A small binder for a Chryseobacterium sorting-domain protein, one trial at a time

The target is a secretion system C-terminal sorting domain-containing protein from the bacterium Chryseobacterium; the sequence used here may be only one domain of it. Domains with this name generally act as tags that send proteins out of the cell.

Target sequence: MKKVLFFLFVYSFLSAQNPELFSNSWYISKMVINGQTTTTPAMDAVLPPSSFTADGFYSIYYNYANSNITFSGTSDSFTKNSTVCSLADYLGTNYAAVQDYDMKNCNFYMNSVIGNVFNYEINSAGSTKTLIITDTTTGDKVYYNNSFLSTQDDAVKKSFSVYPNPAKEYLNIKNIDRNLAVKIYDMTGKLVYKDTSDHTTMKIDIRILQKGQYILLIGDYKPYTFIRE

The binder is a 78-residue miniprotein that meets the target with one helix and one strand. The strand pairs backbone to backbone with the target strand running from K80 to S86 and with L87 just beyond it. The helix lies over a neighboring patch that includes Y58, Y64 and N66. Nearby are a target helix carrying N107 and M110, and a loop with I114. The surface is mixed: greasy spots such as V84 and L87, aromatic tyrosines, polar side chains, and a few charges, among them K80, D55 and D89.

Starting binder: MKKKYEAVDDDLFDYFLNNKFFQEFLRNFAGRFDDDDDDDIILLKLRFQYKNKTYKFAFKFKSKTGKIIEVDKVYKLK

Backbone model:
Amino acid sequence: MKKVLFFLFVYSFLSAQNPELFSNSWYISKMVINGQTTTTPAMDAVLPPSSFTADGFYSIYYNYANSNITFSGTSDSFTKNSTVCSLADYLGTNYAAVQDYDMKNCNFYMNSVIGNVFNYEINSAGSTKTLIITDTTTGDKVYYNNSFLSTQDDAVKKSFSVYPNPAKEYLNIKNIDRNLAVKIYDMTGKLVYKDTSDHTTMKIDIRILQKGQYILLIGDYKPYTFIRE
Amino acid sequence: MKKKYEAVDDDLFDYFLNNKFFQEFLRNFAGRFDDDDDDDIILLKLRFQYKNKTYKFAFKFKSKTGKIIEVDKVYKLK
Repeated sequence: MKKVLFFLFVYSFLSAQNPELFSNSWYISKMVINGQTTTTPAMDAVLPPSSFTADGFYSIYYNYANSNITFSGTSDSFTKNSTVCSLADYLGTNYAAVQDYDMKNCNFYMNSVIGNVFNYEINSAGSTKTLIITDTTTGDKVYYNNSFLSTQDDAVKKSFSVYPNPAKEYLNIKNIDRNLAVKIYDMTGKLVYKDTSDHTTMKIDIRILQKGQYILLIGDYKPYTFIRE
Repeated sequence: MKKKYEAVDDDLFDYFLNNKFFQEFLRNFAGRFDDDDDDDIILLKLRFQYKNKTYKFAFKFKSKTGKIIEVDKVYKLK
């Protein structure tokens, strides 16, 4: 009896999931579907990153493609139990590419049968980590990075939140440092708003702006495009 | 009158409304509208997989609370 308990205890310690899955925020970066690579299109929205929980994977681009999953105890894989996808309409710039890519994100998880096996792997290249999800039935892949790819790999660490987009009366800005220049330009390059952040959140009245597209710049953060409607 | 999809029965409809994973999805999606604006009525369309079939919902919910206030018929996609 003591020997049997000892062996069961040892087997329990051999089953561990990769903690990097859960400690990273994942940003979809490209898909490879039927051998065709599609890089993630730019869009006029900032959404939460994709993430794992103990029993879920939430793949987010414009819409949410959330799957209930069961992790393998012995391999770097999970089975999919169910998927739900939102179908909110994206009406910003790059509309056709965004809608198509958003549907591909949903279909990658939704179109597999219940119980289908997906492999996951994490590759590191310097500071960048890449999560690759592979549908083992089709060989199709979705790629995620642990941070936004761009010219910001070495310099800018922070992202901020802006909502709603499109907006009618106000922009709400969160997760910014204090004492940064806050500027809005129209699409002709004319400065139409200027202020300084005095808190980690900010609410900008945009009722005086004409309907159209604008660029929000805050300090050295990544430029954000929004629609005043 | 050819239809691209068919309405589900009441038992399957109740299953979707009471599904814990679906309810968690709704609460997470409602957080997308979580600001100081009024508790607006939002129309949401979604796809849901059950027993290897895909279903489409359209429903209205309150943006602050996430409460469903009206559900269109649910359809199985052919």

Both the structures and the verdicts below are computed, not measured: each effect on binding is inferred from how a structure prediction model scored the interface. Each mutant was compared with the best design so far, which at first was the starting binder.

The first mutant combined N28→T, D35→E and R47→A. On the binder's helix, N28 only grazed the target's Y58 and Y64, and D35, in a loop, touched nothing. R47, on the strand, packed against L87 and M110 and hydrogen-bonded to N107, while its backbone paired with C85. Verdict on the trio: probably a worse binder, by the model's reckoning. A47 kept the backbone pairing and the L87 contact but lost M110 and N107. A likely reason is that alanine is too short and too plain to replace arginine's reach, though the pose also shifted and three changes came together. The starting binder stayed the best design so far.

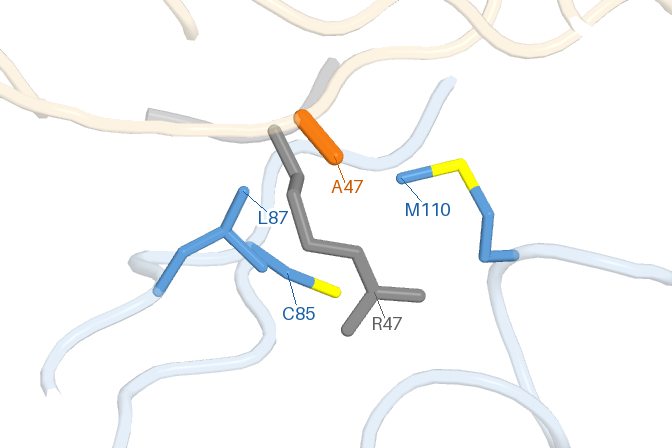
Close-up of R47→A, with the old side chain in gray, the new one in orange and the target's C85, L87 and M110 in blue. Each close-up shows one of several predicted models, with close polar atoms joined by dashes; a bond that most other predictions lack is treated as absent in the text.

The second mutant carried D36→T, K45→R and L46→V. D36 sat in a loop away from the target. K45 paired with L87 through its backbone and packed on it, and L46 packed on V84. When introduced into this binder, the three changes were predicted to improve binding to the target. R45 kept the contacts with L87, added a hydrogen bond to its backbone and formed a salt bridge with D89; V46 still covered V84. The new charge pair is a plausible contributor, but the trio was never split. Elsewhere, N28 now packed on Y64 and hydrogen-bonded to N66. All three changes were carried forward.

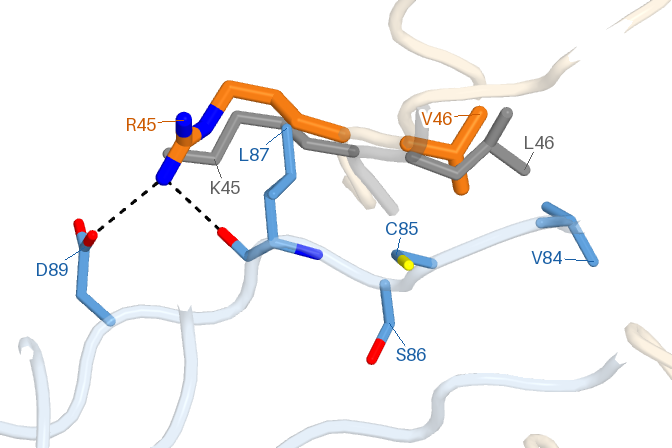
Close-up of K45→R and L46→V, with the target's V84, C85, S86, L87 and D89.

Next came F33→L, V46→L and N52→G. F33 had no target contact, and V46→L put back the starting leucine over V84. N52, in a loop, packed on V113 and I114 and hydrogen-bonded to the backbone of I114. Honestly, this mutant looked like a big step backward in the predictions. L46 still packed on V84, but G52 touched nothing, as expected of a residue with no side chain to offer. The pose shifted too, and N28 and R32 lost contacts, so the blame can't be pinned on one change. The best design so far was unchanged.

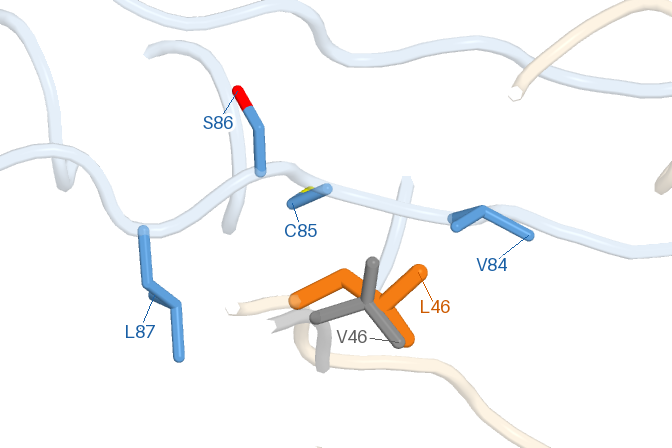
Close-up of V46→L, with the target's V84, C85, S86 and L87.

The fourth mutant joined K20→R, F25→W and V46→L. K20 made no steady contact. F25, on the helix, packed on N66, V84 and S86, and V46 again sat on V84. Verdict: probably a worse binder, as modelled. W25 held N66 and V84 but lost S86, while N28 gave up its contacts with Y64 and N66 for a hydrogen bond to Y58. Perhaps the bulkier tryptophan fits less well where phenylalanine sat, but the pose moved and the test doesn't isolate it. None of this was kept.

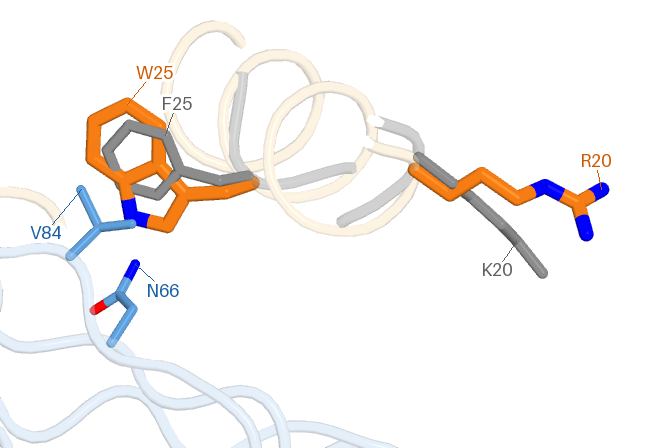
Close-up of F25→W and K20→R, with the target's N66 and V84.

The fifth mutant paired R32→T with R47→V. R32, on the helix, packed on Y64 and hydrogen-bonded to the backbone of Y62; R47 had the same contacts as at the start, with C85, L87, M110 and N107. When introduced into this binder, the pair was predicted to impair binding to the target. T32 reached nothing. V47 packed on C85, L87 and M110 but lost the hydrogen bond to N107, which a greasy side chain cannot make. Losing polar contacts at both positions may explain the drop. The design to beat remained the second mutant.

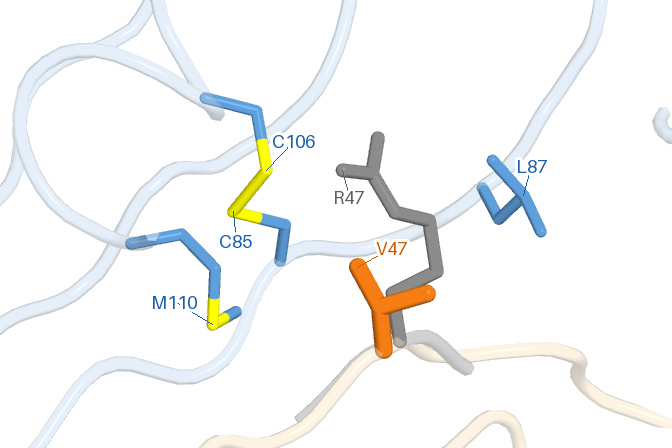
Close-up of R47→V, with the target's C85, L87, C106 and M110.

Then F21→D, V46→L and F48→N were tried together. F21, on the helix, packed across N66, S67, N68, S82, T83 and V84, the broadest contact of any single side chain here. V46 and F48 both packed on V84. Honestly, this mutant looked like a large step backward, again by prediction. D21 kept only N68, which it touched and hydrogen-bonded, while L46 and N48 still reached V84. Swapping a broad aromatic ring for a small, charged side chain is the likeliest culprit, though F48→N also removed a ring. The trio was dropped.

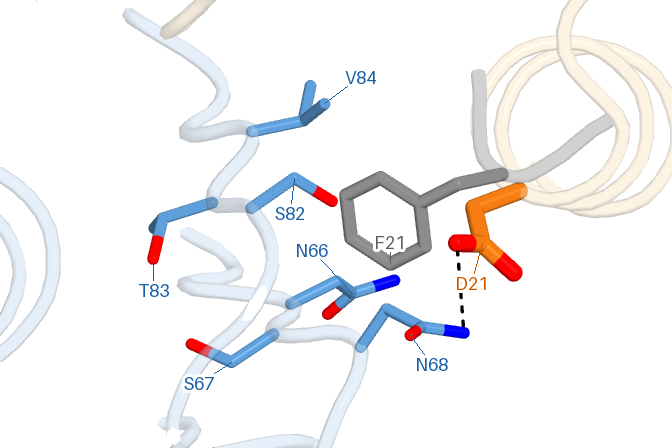
Close-up of F21→D, with the target's N66, S67, N68, S82, T83 and V84.

The seventh mutant held F33→E and D37→E. Neither F33, near the end of the helix, nor D37, in the loop after it, touched the target. Verdict: probably a worse binder, according to the model. The new glutamates made no steady contact either. N28 lost its contact with Y58 and its hydrogen bond to N66, but nothing shows how the two changes would cause that, so the contacts leave the result largely unexplained. The best design so far stood.

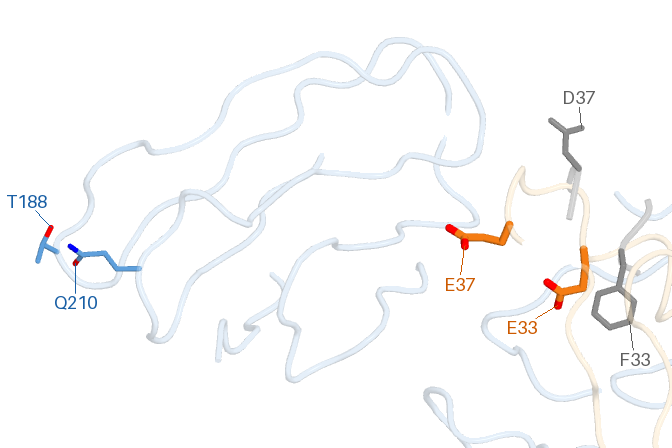
Close-up of F33→E and D37→E, with the target's T188 and Q210.

The eighth mutant combined E24→D, F25→R and N52→D. E24 sat close to the target's D55, a pairing of like charges. F25 packed on N66, V84 and S86, and N52 on V113 and I114, with a hydrogen bond to the I114 backbone. When introduced into this binder, the three changes were predicted to impair binding severely. The model could not place this mutant on the target with any confidence, so there are no new contacts to read. Putting a charged arginine in place of a greasy ring over V84 is a reasonable suspect, but only that. Nothing was carried forward.

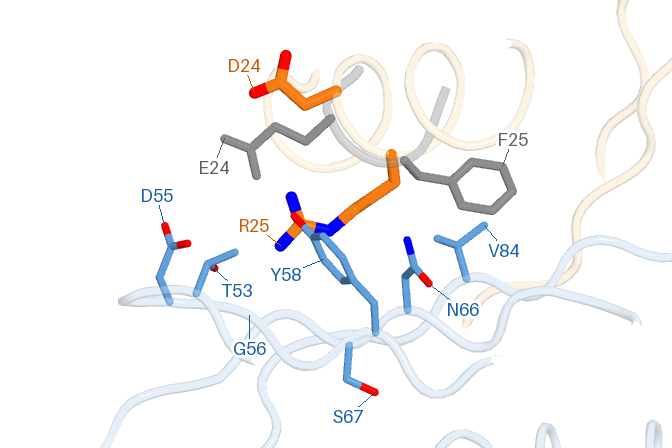
Close-up of F25→R and E24→D, with the target's T53, D55, G56, Y58, N66, S67 and V84.

The ninth mutant made two quiet swaps, F29→Y and Y50→F. F29, on the helix, packed on Y64 and S86; Y50, on the strand, only brushed I114. Honestly, this mutant looked like an improvement, computationally speaking. Y29 kept both of its neighbors, and F50 lightly touched S82 and I114. Both swaps preserve an aromatic ring and move a single hydroxyl, and the contacts hardly changed, so they don't say where the gain came from. Both changes joined the best design so far.

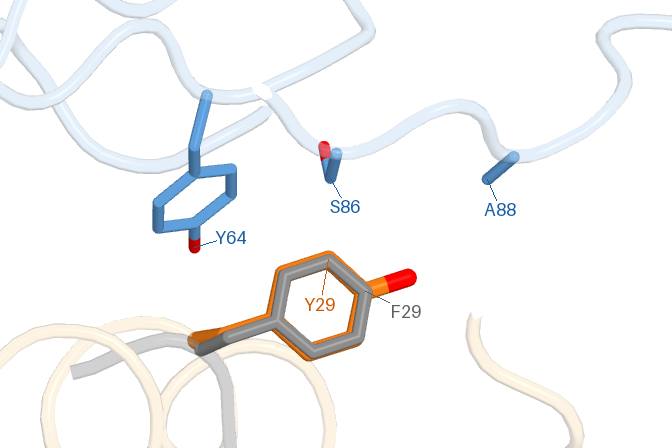
Close-up of F29→Y, with the target's Y64, S86 and A88.

The tenth mutant brought K4→I, Y29→L and R32→L. K4 was clear of the target. Y29 packed on Y64 and S86, and R32 packed on L47 and hydrogen-bonded to Y62, through both its backbone and its side chain. Verdict: probably a far worse binder, in the model's view. L29 kept Y64 but lost S86, and L32 packed on P48 and Y64 without any hydrogen bond. Leucine offers neither an aromatic ring nor polar groups, which may be why neither spot was well served. The ninth mutant stayed in front.

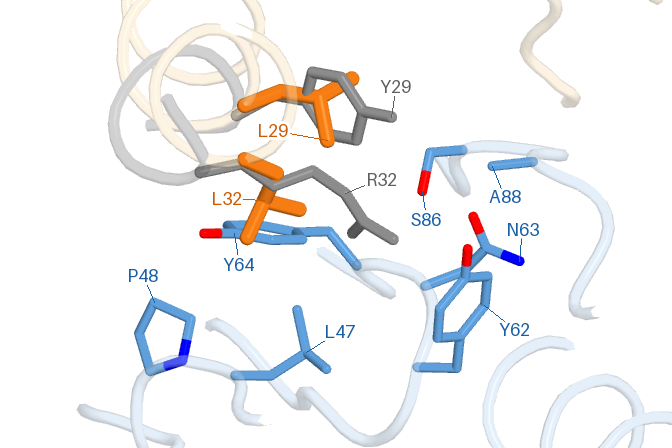
Close-up of R32→L and Y29→L, with the target's L47, P48, Y62, N63, Y64, S86 and A88.

The eleventh mutant carried N28→K and T36→I. N28 packed on Y58 and Y64 and hydrogen-bonded to N66; T36 was out of contact. When introduced into this binder, the pair was predicted to impair binding to the target. K28 still packed on both tyrosines but lost the bond to N66, and I36 gained a contact with Y163. That lost hydrogen bond may have mattered, though F21 and Q49 also each dropped a contact with S82. Neither change was kept.

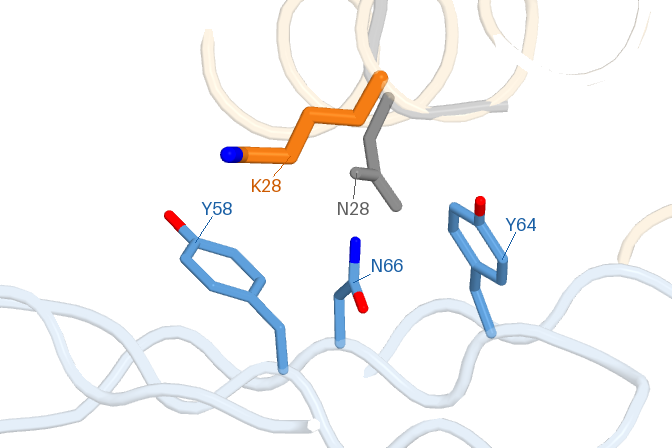
Close-up of N28→K, with the target's Y58, Y64 and N66.

The twelfth mutant returned to N28→T and R47→A, this time without D35→E and in the improved background. N28 had the contacts just described, and R47 still packed on L87 and M110 and bonded to N107. Honestly, this mutant looked like a wash by the model's ranking. T28 kept the two tyrosines but not N66, and A47 kept C85 and M110 but not L87 or N107. New packing by R32 on Y64 and by K56 on L87 may have made up for the losses. With no clear gain, the best design so far was left alone.

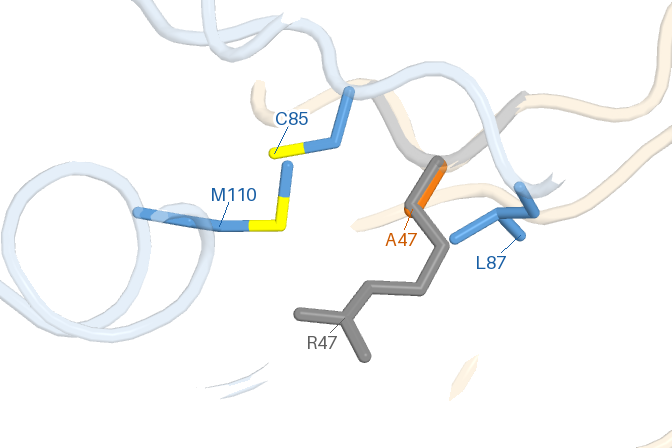
Close-up of R47→A, with the target's C85, L87 and M110.

The thirteenth mutant joined F25→K and D34→L. F25 packed on N66, V84 and S86, while D34 had no contact. Verdict: probably a much worse binder, on the computed evidence. K25 held only V84, L34 touched nothing, and the shifted pose cost F21 its contacts with N66, S67 and T83. A flexible, charged lysine is a poor stand-in for a flat greasy ring, which probably accounts for some of the loss. The pair was set aside.

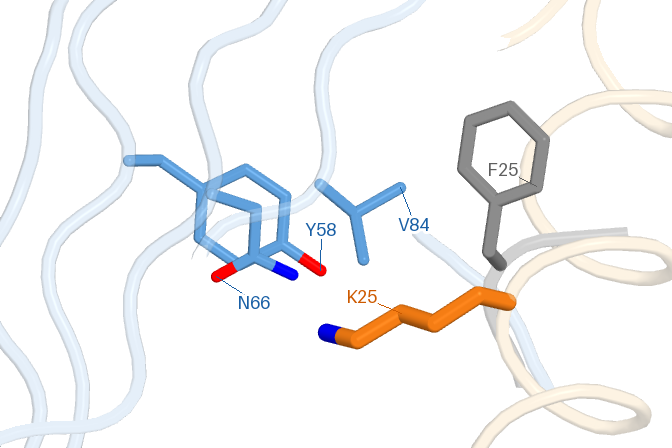
Close-up of F25→K, with the target's Y58, N66 and V84.

The fourteenth mutant changed Y29→S and R45→N. Y29 packed on Y64 and S86; R45 paired with L87, packed on it and held the salt bridge with D89. When introduced into this binder, the two changes were predicted to impair binding strongly. S29 barely reached its old partners, and N45 kept L87 but lost D89, since asparagine carries no charge. One change removed a ring and the other a charge pair, and the trial can't say which cost more. The best design so far held.

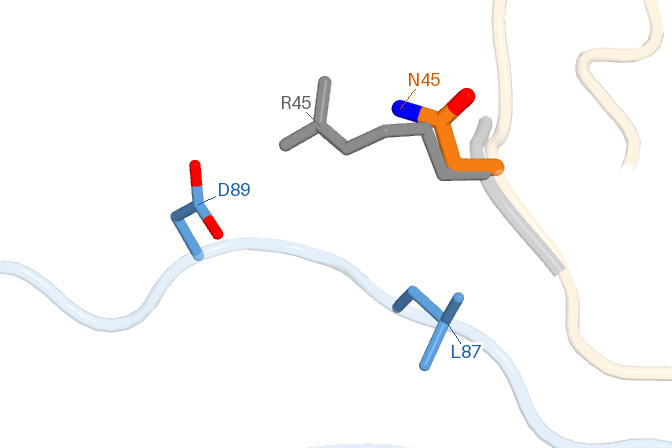
Close-up of R45→N, with the target's L87 and D89.

The last mutant combined D10→E, F33→Y and Q49→E. D10 and F33 made no contact. Q49, on the strand, hydrogen-bonded to K80 and to the backbones of M110 and S112, packed on M110, and paired through its own backbone with S82 and T83. Honestly, this mutant looked like an improvement, as far as prediction goes. E49 formed a salt bridge with K80, kept its backbone pairing and packed on M110 and I114, though it gave up the bonds to M110 and S112. Setting a negative charge against K80's positive one is the likeliest help, but the other two changes came along with it. All three were carried forward.

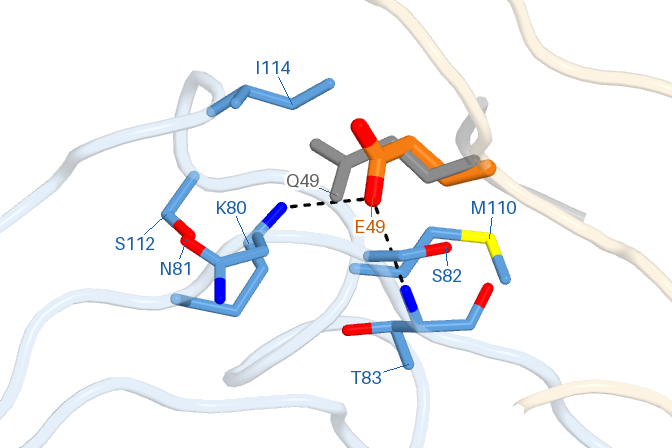
Close-up of Q49→E, with the target's K80, N81, S82, T83, M110, S112 and I114.

That made the fifteenth mutant the best design overall, predicted to be far better than the starting binder. It carries D10→E, F29→Y, F33→Y, D36→T, K45→R, L46→V, Q49→E and Y50→F.

Final binder: MKKKYEAVDEDLFDYFLNNKFFQEFLRNYAGRYDDTDDDDIILLRVRFEFKNKTYKFAFKFKSKTGKIIEVDKVYKLK

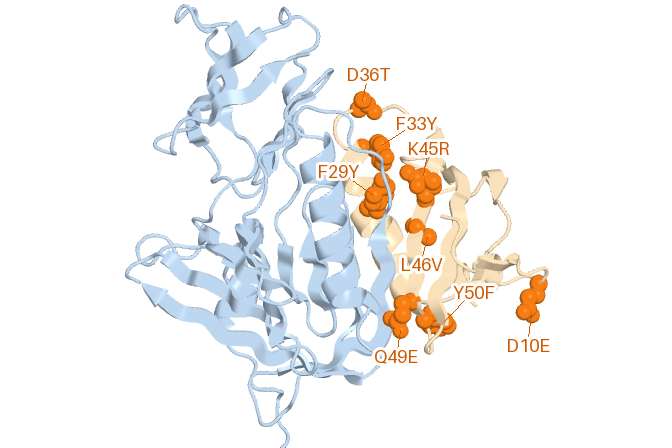
The whole final complex, with the target in pale blue, the binder in pale orange and the side chains that differ from the start as orange spheres.

So what does this target seem to want? On the helix, the predictions favor aromatic side chains at 21, 25 and 29, over the patch formed by Y64, N66, V84 and S86. At 25, phenylalanine was kept while tryptophan, arginine and lysine all came in losing mutants, the two charged ones in the worst of them. At 29, phenylalanine and tyrosine both served, while leucine and serine appeared in heavy losses. The one test at 21, an aspartate, also went badly. Arginine at 32 looks worth keeping for its bond to the Y62 backbone.

On the strand, the predictions favor charges that answer the target's own: arginine at 45 facing D89, and glutamate at 49 facing K80. Position 46 needs something greasy over V84; valine is in the final design, but leucine made the same contact and was never tested alone. Positions 28 and 47 seem more forgiving, since threonine and alanine there together came out even, although lysine at 28 and valine at 47 came in losing pairs. Asparagine at 52 is a cautious keep, as glycine and aspartate appeared only in badly losing trios.

What to avoid, on these predictions, is charge or small polar groups where the helix lays its rings, and the loss of the charged partners for D89 and K80. Most changes were tested in company, so these are leanings rather than rules, and whether any of these designs really binds is still unknown.